Student: The target is a PqqD family protein from an unclassified Sphingomonas, possibly just one domain of it: MTITDDMMISQTGNALSTEIDGEAVLIGLETGRYFGLDSIGTEIWRRIEQPCRLDRLCTDLAEAFEGDPAMITAETRAFLALLVERDLARAA

The starting binder is a nanobody, numbered sequentially along its chain rather than by an antibody scheme: QVQLQESGGGLVQAGGSLRLSCAASGTINSIGKMGWYRQAPGKEREFVATITRDGITRYADSVKGRFTISRDNAKNTVYLQMNSLKPEDTAVYYCAVSVRTEGTPFLRDIYWGQGTQVTVSS

In silico complex, binder last:
Amino acid sequence: MTITDDMMISQTGNALSTEIDGEAVLIGLETGRYFGLDSIGTEIWRRIEQPCRLDRLCTDLAEAFEGDPAMITAETRAFLALLVERDLARAA
Amino acid sequence: QVQLQESGGGLVQAGGSLRLSCAASGTINSIGKMGWYRQAPGKEREFVATITRDGITRYADSVKGRFTISRDNAKNTVYLQMNSLKPEDTAVYYCAVSVRTEGTPFLRDIYWGQGTQVTVSS
């Protein structure tokens, strides 16, 4: 699935979440599958609790994290696409 | 796509030892962190120990110095050596492994075993 800059990204509500040592663990309510997020994934997860534009999200993450902004943006897009594929997030 | 087979649980007297094993099989590209958790009757599941692919270990304070986690990467197997066992160690012990999700470093699939009973009699 291709996610574009003007799309709003948000959690679907189809997962329970908890944090262990600052890293989220998600349980998909329909599948019962468990997913772990690293610290960066957990921060992205928190930021999409409410709808957020993809371009704004990537800009904010590039300012918040050390590293190459282009790489952060690319990895954020890949991660979000996988969350949408797993019905943990939606893009609209 | 990853199946976990736990073994080594059982009944043991206080002060005794047990060694738990958990072998991962199935469609495995690369297993990252492996660990052990436990759930005693009437309690929530709690962390016991984890070990990274590089061998970095972490332990719950309640087991530090008595339990040793190790892994054999060639066999995709994690072990928990439990020494100086106490009745409060009685629980169902669960193996957990994380498998890197292809396409992102930020997401991991977590698989759990069915658990093995450890009972420590006084």

Where do they meet?

Tutor: Every structure and every verdict on binding here is computed, not measured. The nanobody's CDR3 runs along the target strand carrying Y34, F35 and G36, making backbone hydrogen bonds, and rests against a helical surface that includes I40, F79, L82 and R86. Binder D109 forms a salt bridge with target R33, and binder R58, in CDR2, forms one with target D21.

Student: Take R to H at position 58 with F to L at position 106. Is that candidate expected to bind worse?

Tutor: No, about equally. H58 loses the salt bridge and finds no steady contact. In CDR3, the smaller L106 keeps the backbone hydrogen bond to target D38 and touches I40, G41 and F79, but no longer reaches I44 or E75. Those lost contacts seem dispensable, and the starting design remains the current lead.

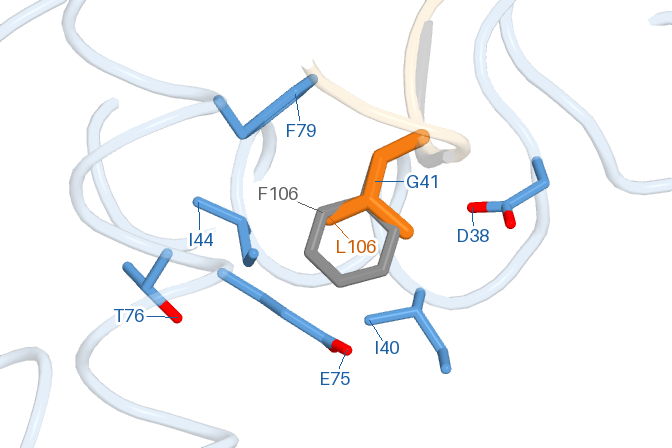
F to L at position 106 near target D38, I40 and F79, with the old side chain gray, the new one orange and target residues blue. Throughout, dashed lines are the polar contacts of just the one model drawn; the discussion ignores those that don't recur across predictions.

Student: Does R to W at position 108 hurt or help predicted binding?

Tutor: Neither. This CDR3 residue bonds to target G36 through its backbone, which tryptophan preserves. The ring adds packing on G36, while binder L107 loses contact with target L83, so the changes may cancel.

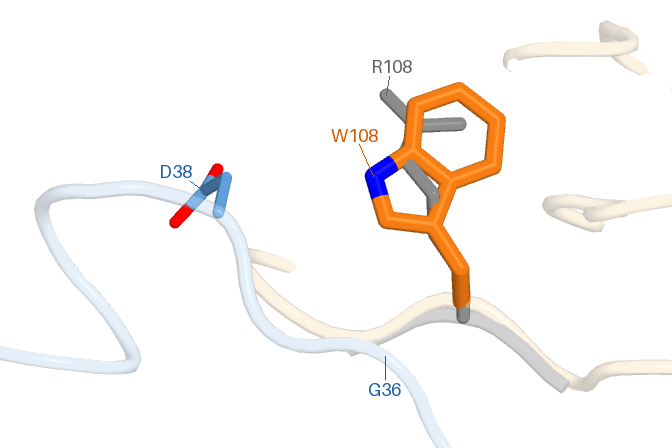
R to W at position 108, beside target G36 and D38.

Student: Does T to L at position 104 strengthen the modelled hold?

Tutor: No, it gets weaker. T104, in CDR3, sits against target F79 and L82. Leucine might seem suited to such hydrophobic neighbours, but the candidate has no reliable placement on the target. Perhaps the spot needs threonine's compact shape.

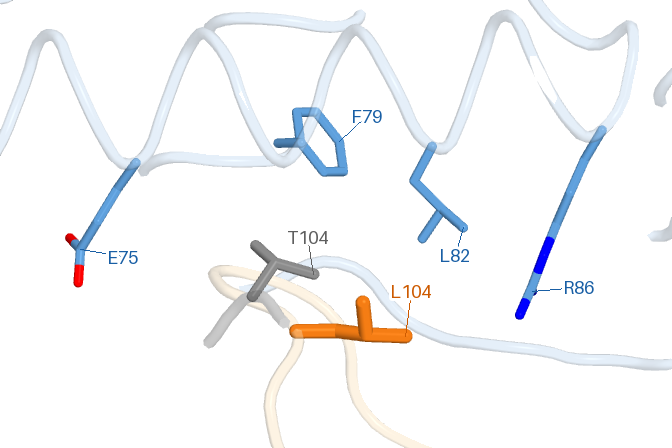
T to L at position 104, with target E75, F79, L82 and R86.

Student: How would you tag E to D at position 102 with I to V at position 110: predicted better, worse or tied?

Tutor: Worse. Both mutations shorten CDR3 side chains. E102 only grazes target L82, whereas I110 lies against V25, Y34, F35 and G36, with a backbone bond to Y34. Trimming I110 is the likelier cause, but the new complex is too uncertain to show that.

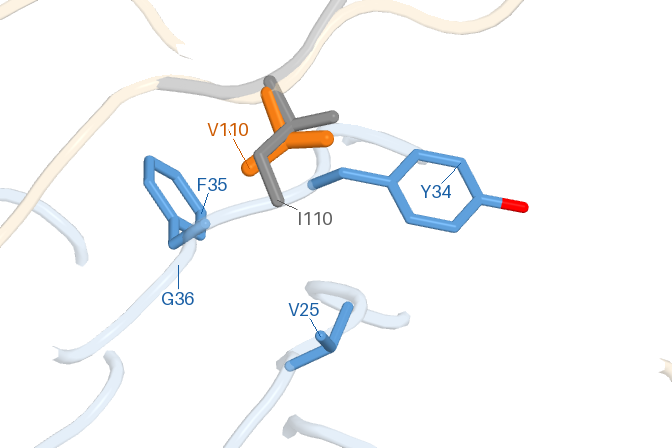
I to V at position 110, with target V25, Y34, F35 and G36.

Student: Will T to D at position 104 with I to Q at position 110 bind worse in the prediction?

Tutor: Yes, worse, and no dependable arrangement emerges. Aspartate brings a charge to the spot facing target F79 and L82, and glutamine brings a polar amide to the one facing V25 and F35. Either could be a poor match for those nonpolar surfaces.

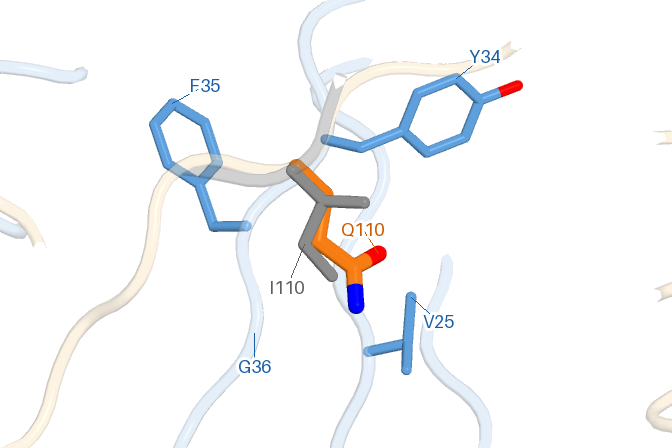
I to Q at position 110, with target V25, Y34, F35 and G36.

Student: Is P to A at position 105 expected to hurt or help?

Tutor: Neither. P105, in CDR3, rests on target E75, while alanine merely brushes E75 and D38. Apparently neither that contact nor proline's rigidity is essential.

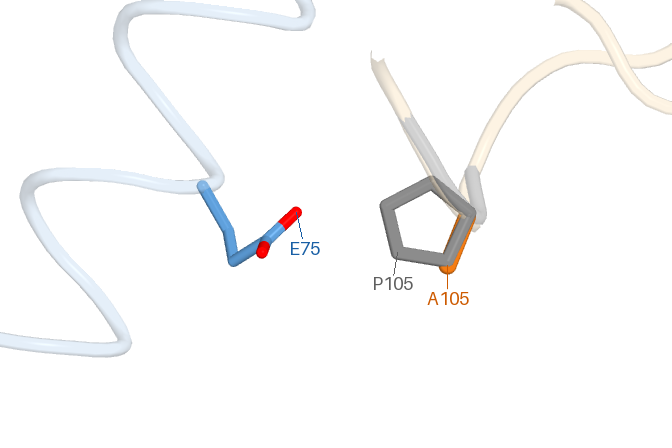
P to A at position 105, beside target E75.

Student: Do T to L at position 104 and R to K at position 108 together strengthen predicted binding?

Tutor: No, they weaken it, leaving the contacts unresolved. Lysine keeps the positive charge and could in principle keep the backbone bond to target G36. Leucine beside F79 and L82 already fares worse alone, so it may be enough to explain this.

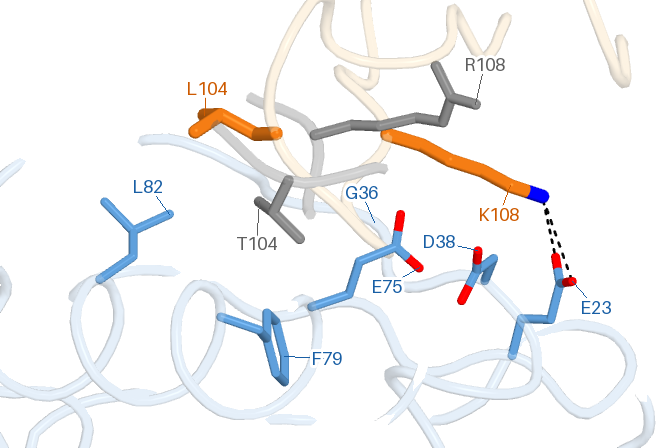
R to K at position 108 and T to L at position 104, with target G36, D38, F79 and L82.

Student: What is the predicted tag for G to E at position 103 with R to N at position 108?

Tutor: Worse, with no trustworthy binding position. G103, in CDR3, lies just within reach of target A78 and L82. Glutamate adds bulk and charge there and restricts the backbone. That is a plausible cause, though asparagine at the G36 contact could contribute.

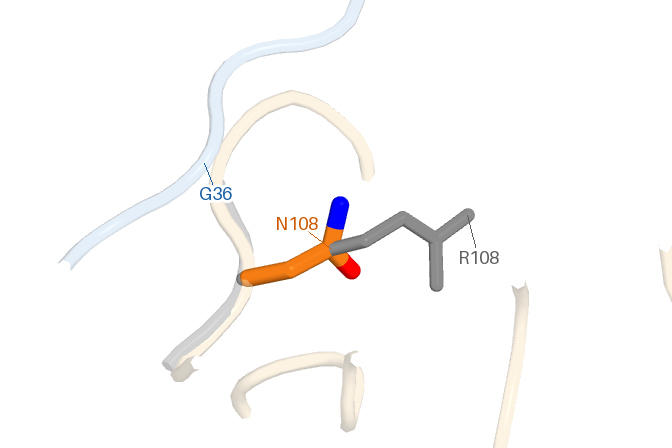
R to N at position 108, beside target G36.

Student: Is the candidate with T to F at position 104 expected to bind worse?

Tutor: Yes, worse. Threonine's fit against target F79 and L82 gives way to an uncertain complex. As with leucine, a bigger hydrophobic side chain may be more than this spot accommodates.

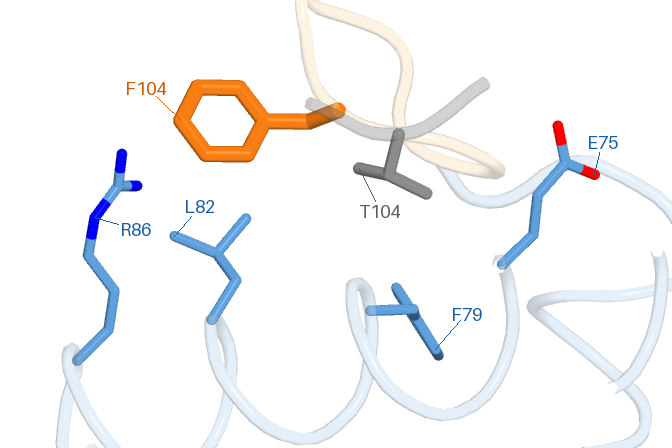
T to F at position 104, with target E75, F79, L82 and R86.

Student: Do G to S at position 103 and Y to G at position 111 hurt or help in the model?

Tutor: They hurt, and the binder cannot be placed with confidence. G103 hardly meets target A78 and L82, and Y111, at the end of CDR3, hardly meets R33, so lost contacts explain little. Removing one glycine and adding another may disturb the loop's shape.

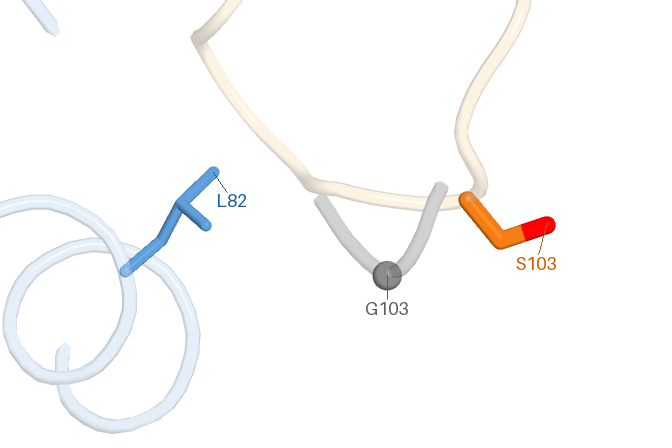
G to S at position 103, beside target L82.

Student: Do F to H at position 106 and R to F at position 108 strengthen the predicted hold?

Tutor: Yes, they strengthen it, and this candidate becomes the current lead. H106 keeps the backbone bond to target D38 and adds a second hydrogen bond to it, which phenylalanine's side chain cannot make. It still lies against I40 and F79, though not G41, I44 or E75. F108 keeps the backbone bond to G36 and adds packing there. The two arrive together, so neither can take the credit alone.

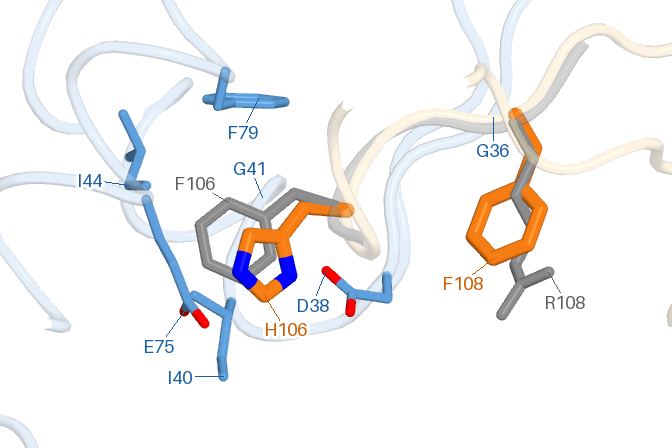
F to H at position 106 and R to F at position 108, with target G36, D38, I40 and F79.

Student: On that new lead, is P to R at position 105 predicted better, worse or tied?

Tutor: Tied, so it is not kept. Proline here only skims target D38, while arginine forms a salt bridge with E75. Binder H106 gains contact with target G41, but binder T104 loses F79, which may offset the gains.

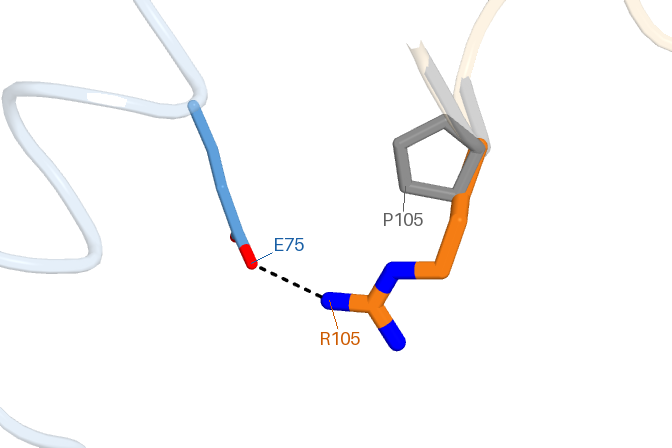
P to R at position 105, beside target E75.

Student: Is G to A at position 103 expected to bind worse?

Tutor: Yes, worse. Alanine brushes target A78 and L82 just as glycine does, but neighbouring T104 loses its packing on L82. Even a methyl group seems to shift the loop, which suggests that it needs glycine's small size or backbone freedom.

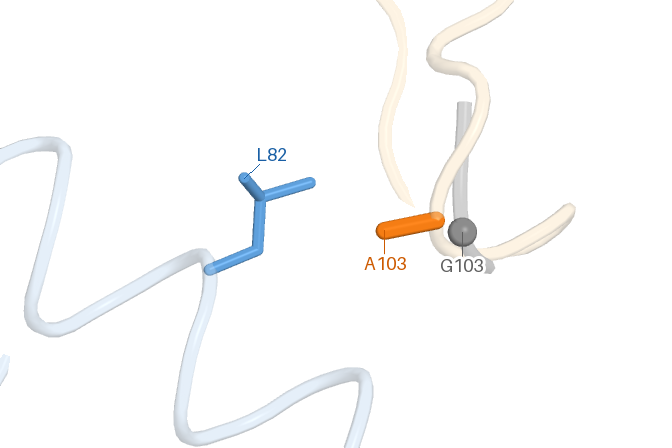
G to A at position 103, beside target L82.

Student: Does T to V at position 101 hurt or help the computed binding?

Tutor: It helps, and is carried into the current lead. T101, in CDR3, leans on target L82, and valine touches both L82 and R86. Swapping a hydroxyl for a methyl keeps the branched shape and probably suits the leucine and the arginine's hydrocarbon stem.

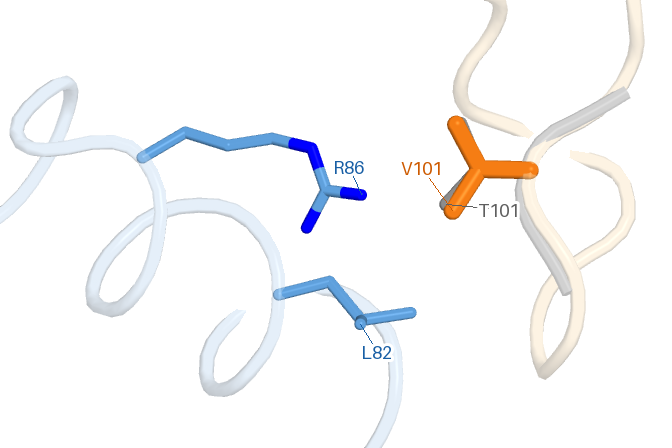
T to V at position 101, with target L82 and R86.

Student: Do G to F at position 103 and I to V at position 110 strengthen modelled binding?

Tutor: No, it gets far weaker. F103 only grazes target A78 and drops glycine's light touch on L82, while binder T104 loses F79. V110 keeps the backbone bond to Y34 and packing on Y34 and F35, but loses G36. Both positions figure in earlier setbacks, and their shares here cannot be separated.

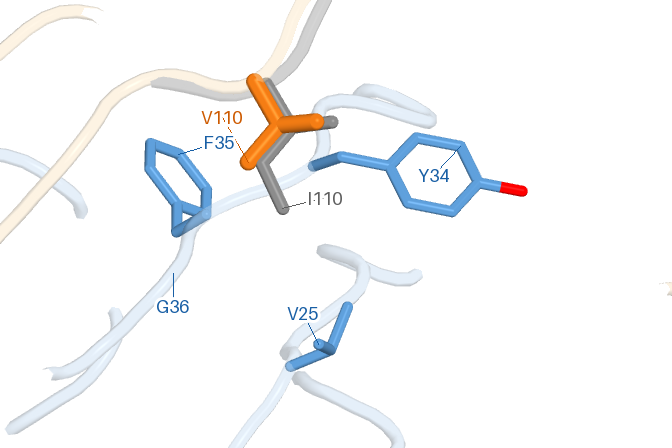
I to V at position 110, with target V25, Y34, F35 and G36.

Student: What tag does the prediction give T to F at position 104 on the current lead?

Tutor: Worse. The ring settles on target A78 and L82 instead of F79 and L82. Binder P105, L107 and F108 gain contacts with target E75, L37 and D38 respectively, but binder V101 and L107 both lose R86. The bulk seems to push the loop into a less favorable fit.

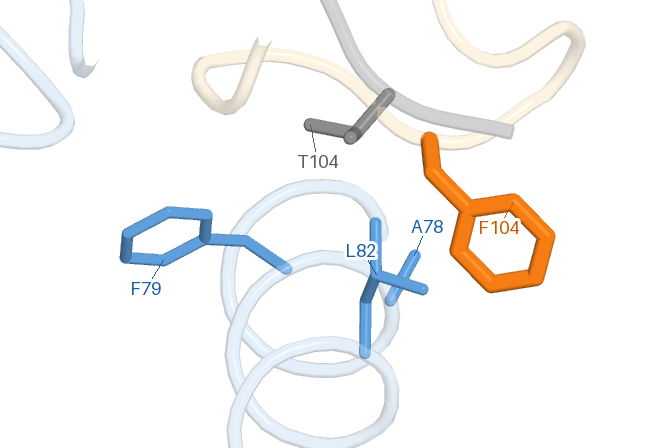
T to F at position 104, with target A78, F79 and L82.

Student: Is the candidate with R to V at position 58 expected to bind worse?

Tutor: No, far better, and it becomes the current lead. Valine gives up the salt bridge to target D21 but still rests against that residue. Binder F47, in the framework, gains contact with target I20, while binder I110 loses G36. A compact nonpolar side chain may let this face sit closer, whereas the earlier histidine makes no steady contact. These small changes do not fully explain so large a gain.

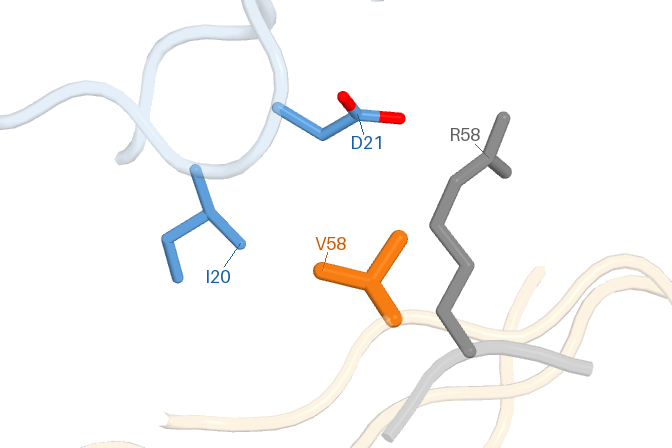
R to V at position 58, with target I20 and D21.

Student: Which design is best overall?

Tutor: That one, with a confidently modelled interface and far better predicted binding than the start. It carries R to V at position 58, T to V at position 101, F to H at position 106 and R to F at position 108: QVQLQESGGGLVQAGGSLRLSCAASGTINSIGKMGWYRQAPGKEREFVATITRDGITVYADSVKGRFTISRDNAKNTVYLQMNSLKPEDTAVYYCAVSVRVEGTPHLFDIYWGQGTQVTVSS

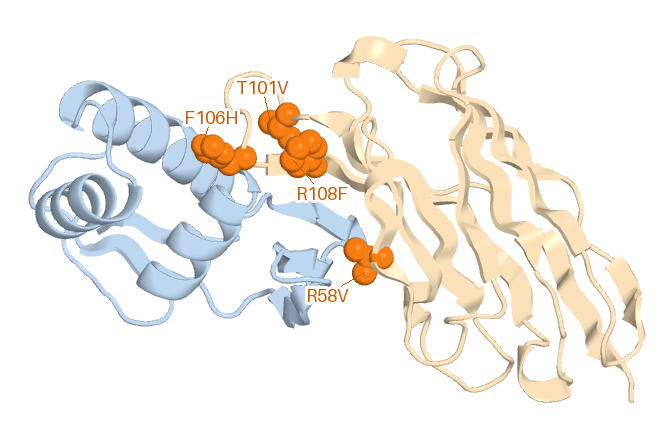
The final complex, with the target pale blue, the binder pale orange and side chains that differ from the start as orange spheres.

Student: So what does this target want from a binder?

Tutor: The predictions favor a CDR3 whose backbone bonds to target Y34, G36 and D38 through binder positions 110, 108 and 106. Isoleucine is the safest choice at 110. Histidine at 106, offering D38 another hydrogen bond, is favored together with phenylalanine at 108.

On the helical surface around target F79, L82 and R86, they favor valine at 101 and compact threonine at 104, next to glycine at 103. Position 105 is tolerant. Away from CDR3, they favor valine at 58, with binder F47 meeting target I20.

Other contacts in the best model are never tested by mutation: binder L107 lies against the helical surface, binder W112 against target Y34, and salt bridges join binder D109 to target R33 and R86 and binder K33 to target E23.

The predictions argue against any side chain at 103, bulk or negative charge at 104, and probably shorter or polar residues at 110. They also caution against prizing salt bridges, since adding one at 105 brings no expected gain and the favored residue at 58 gives one up.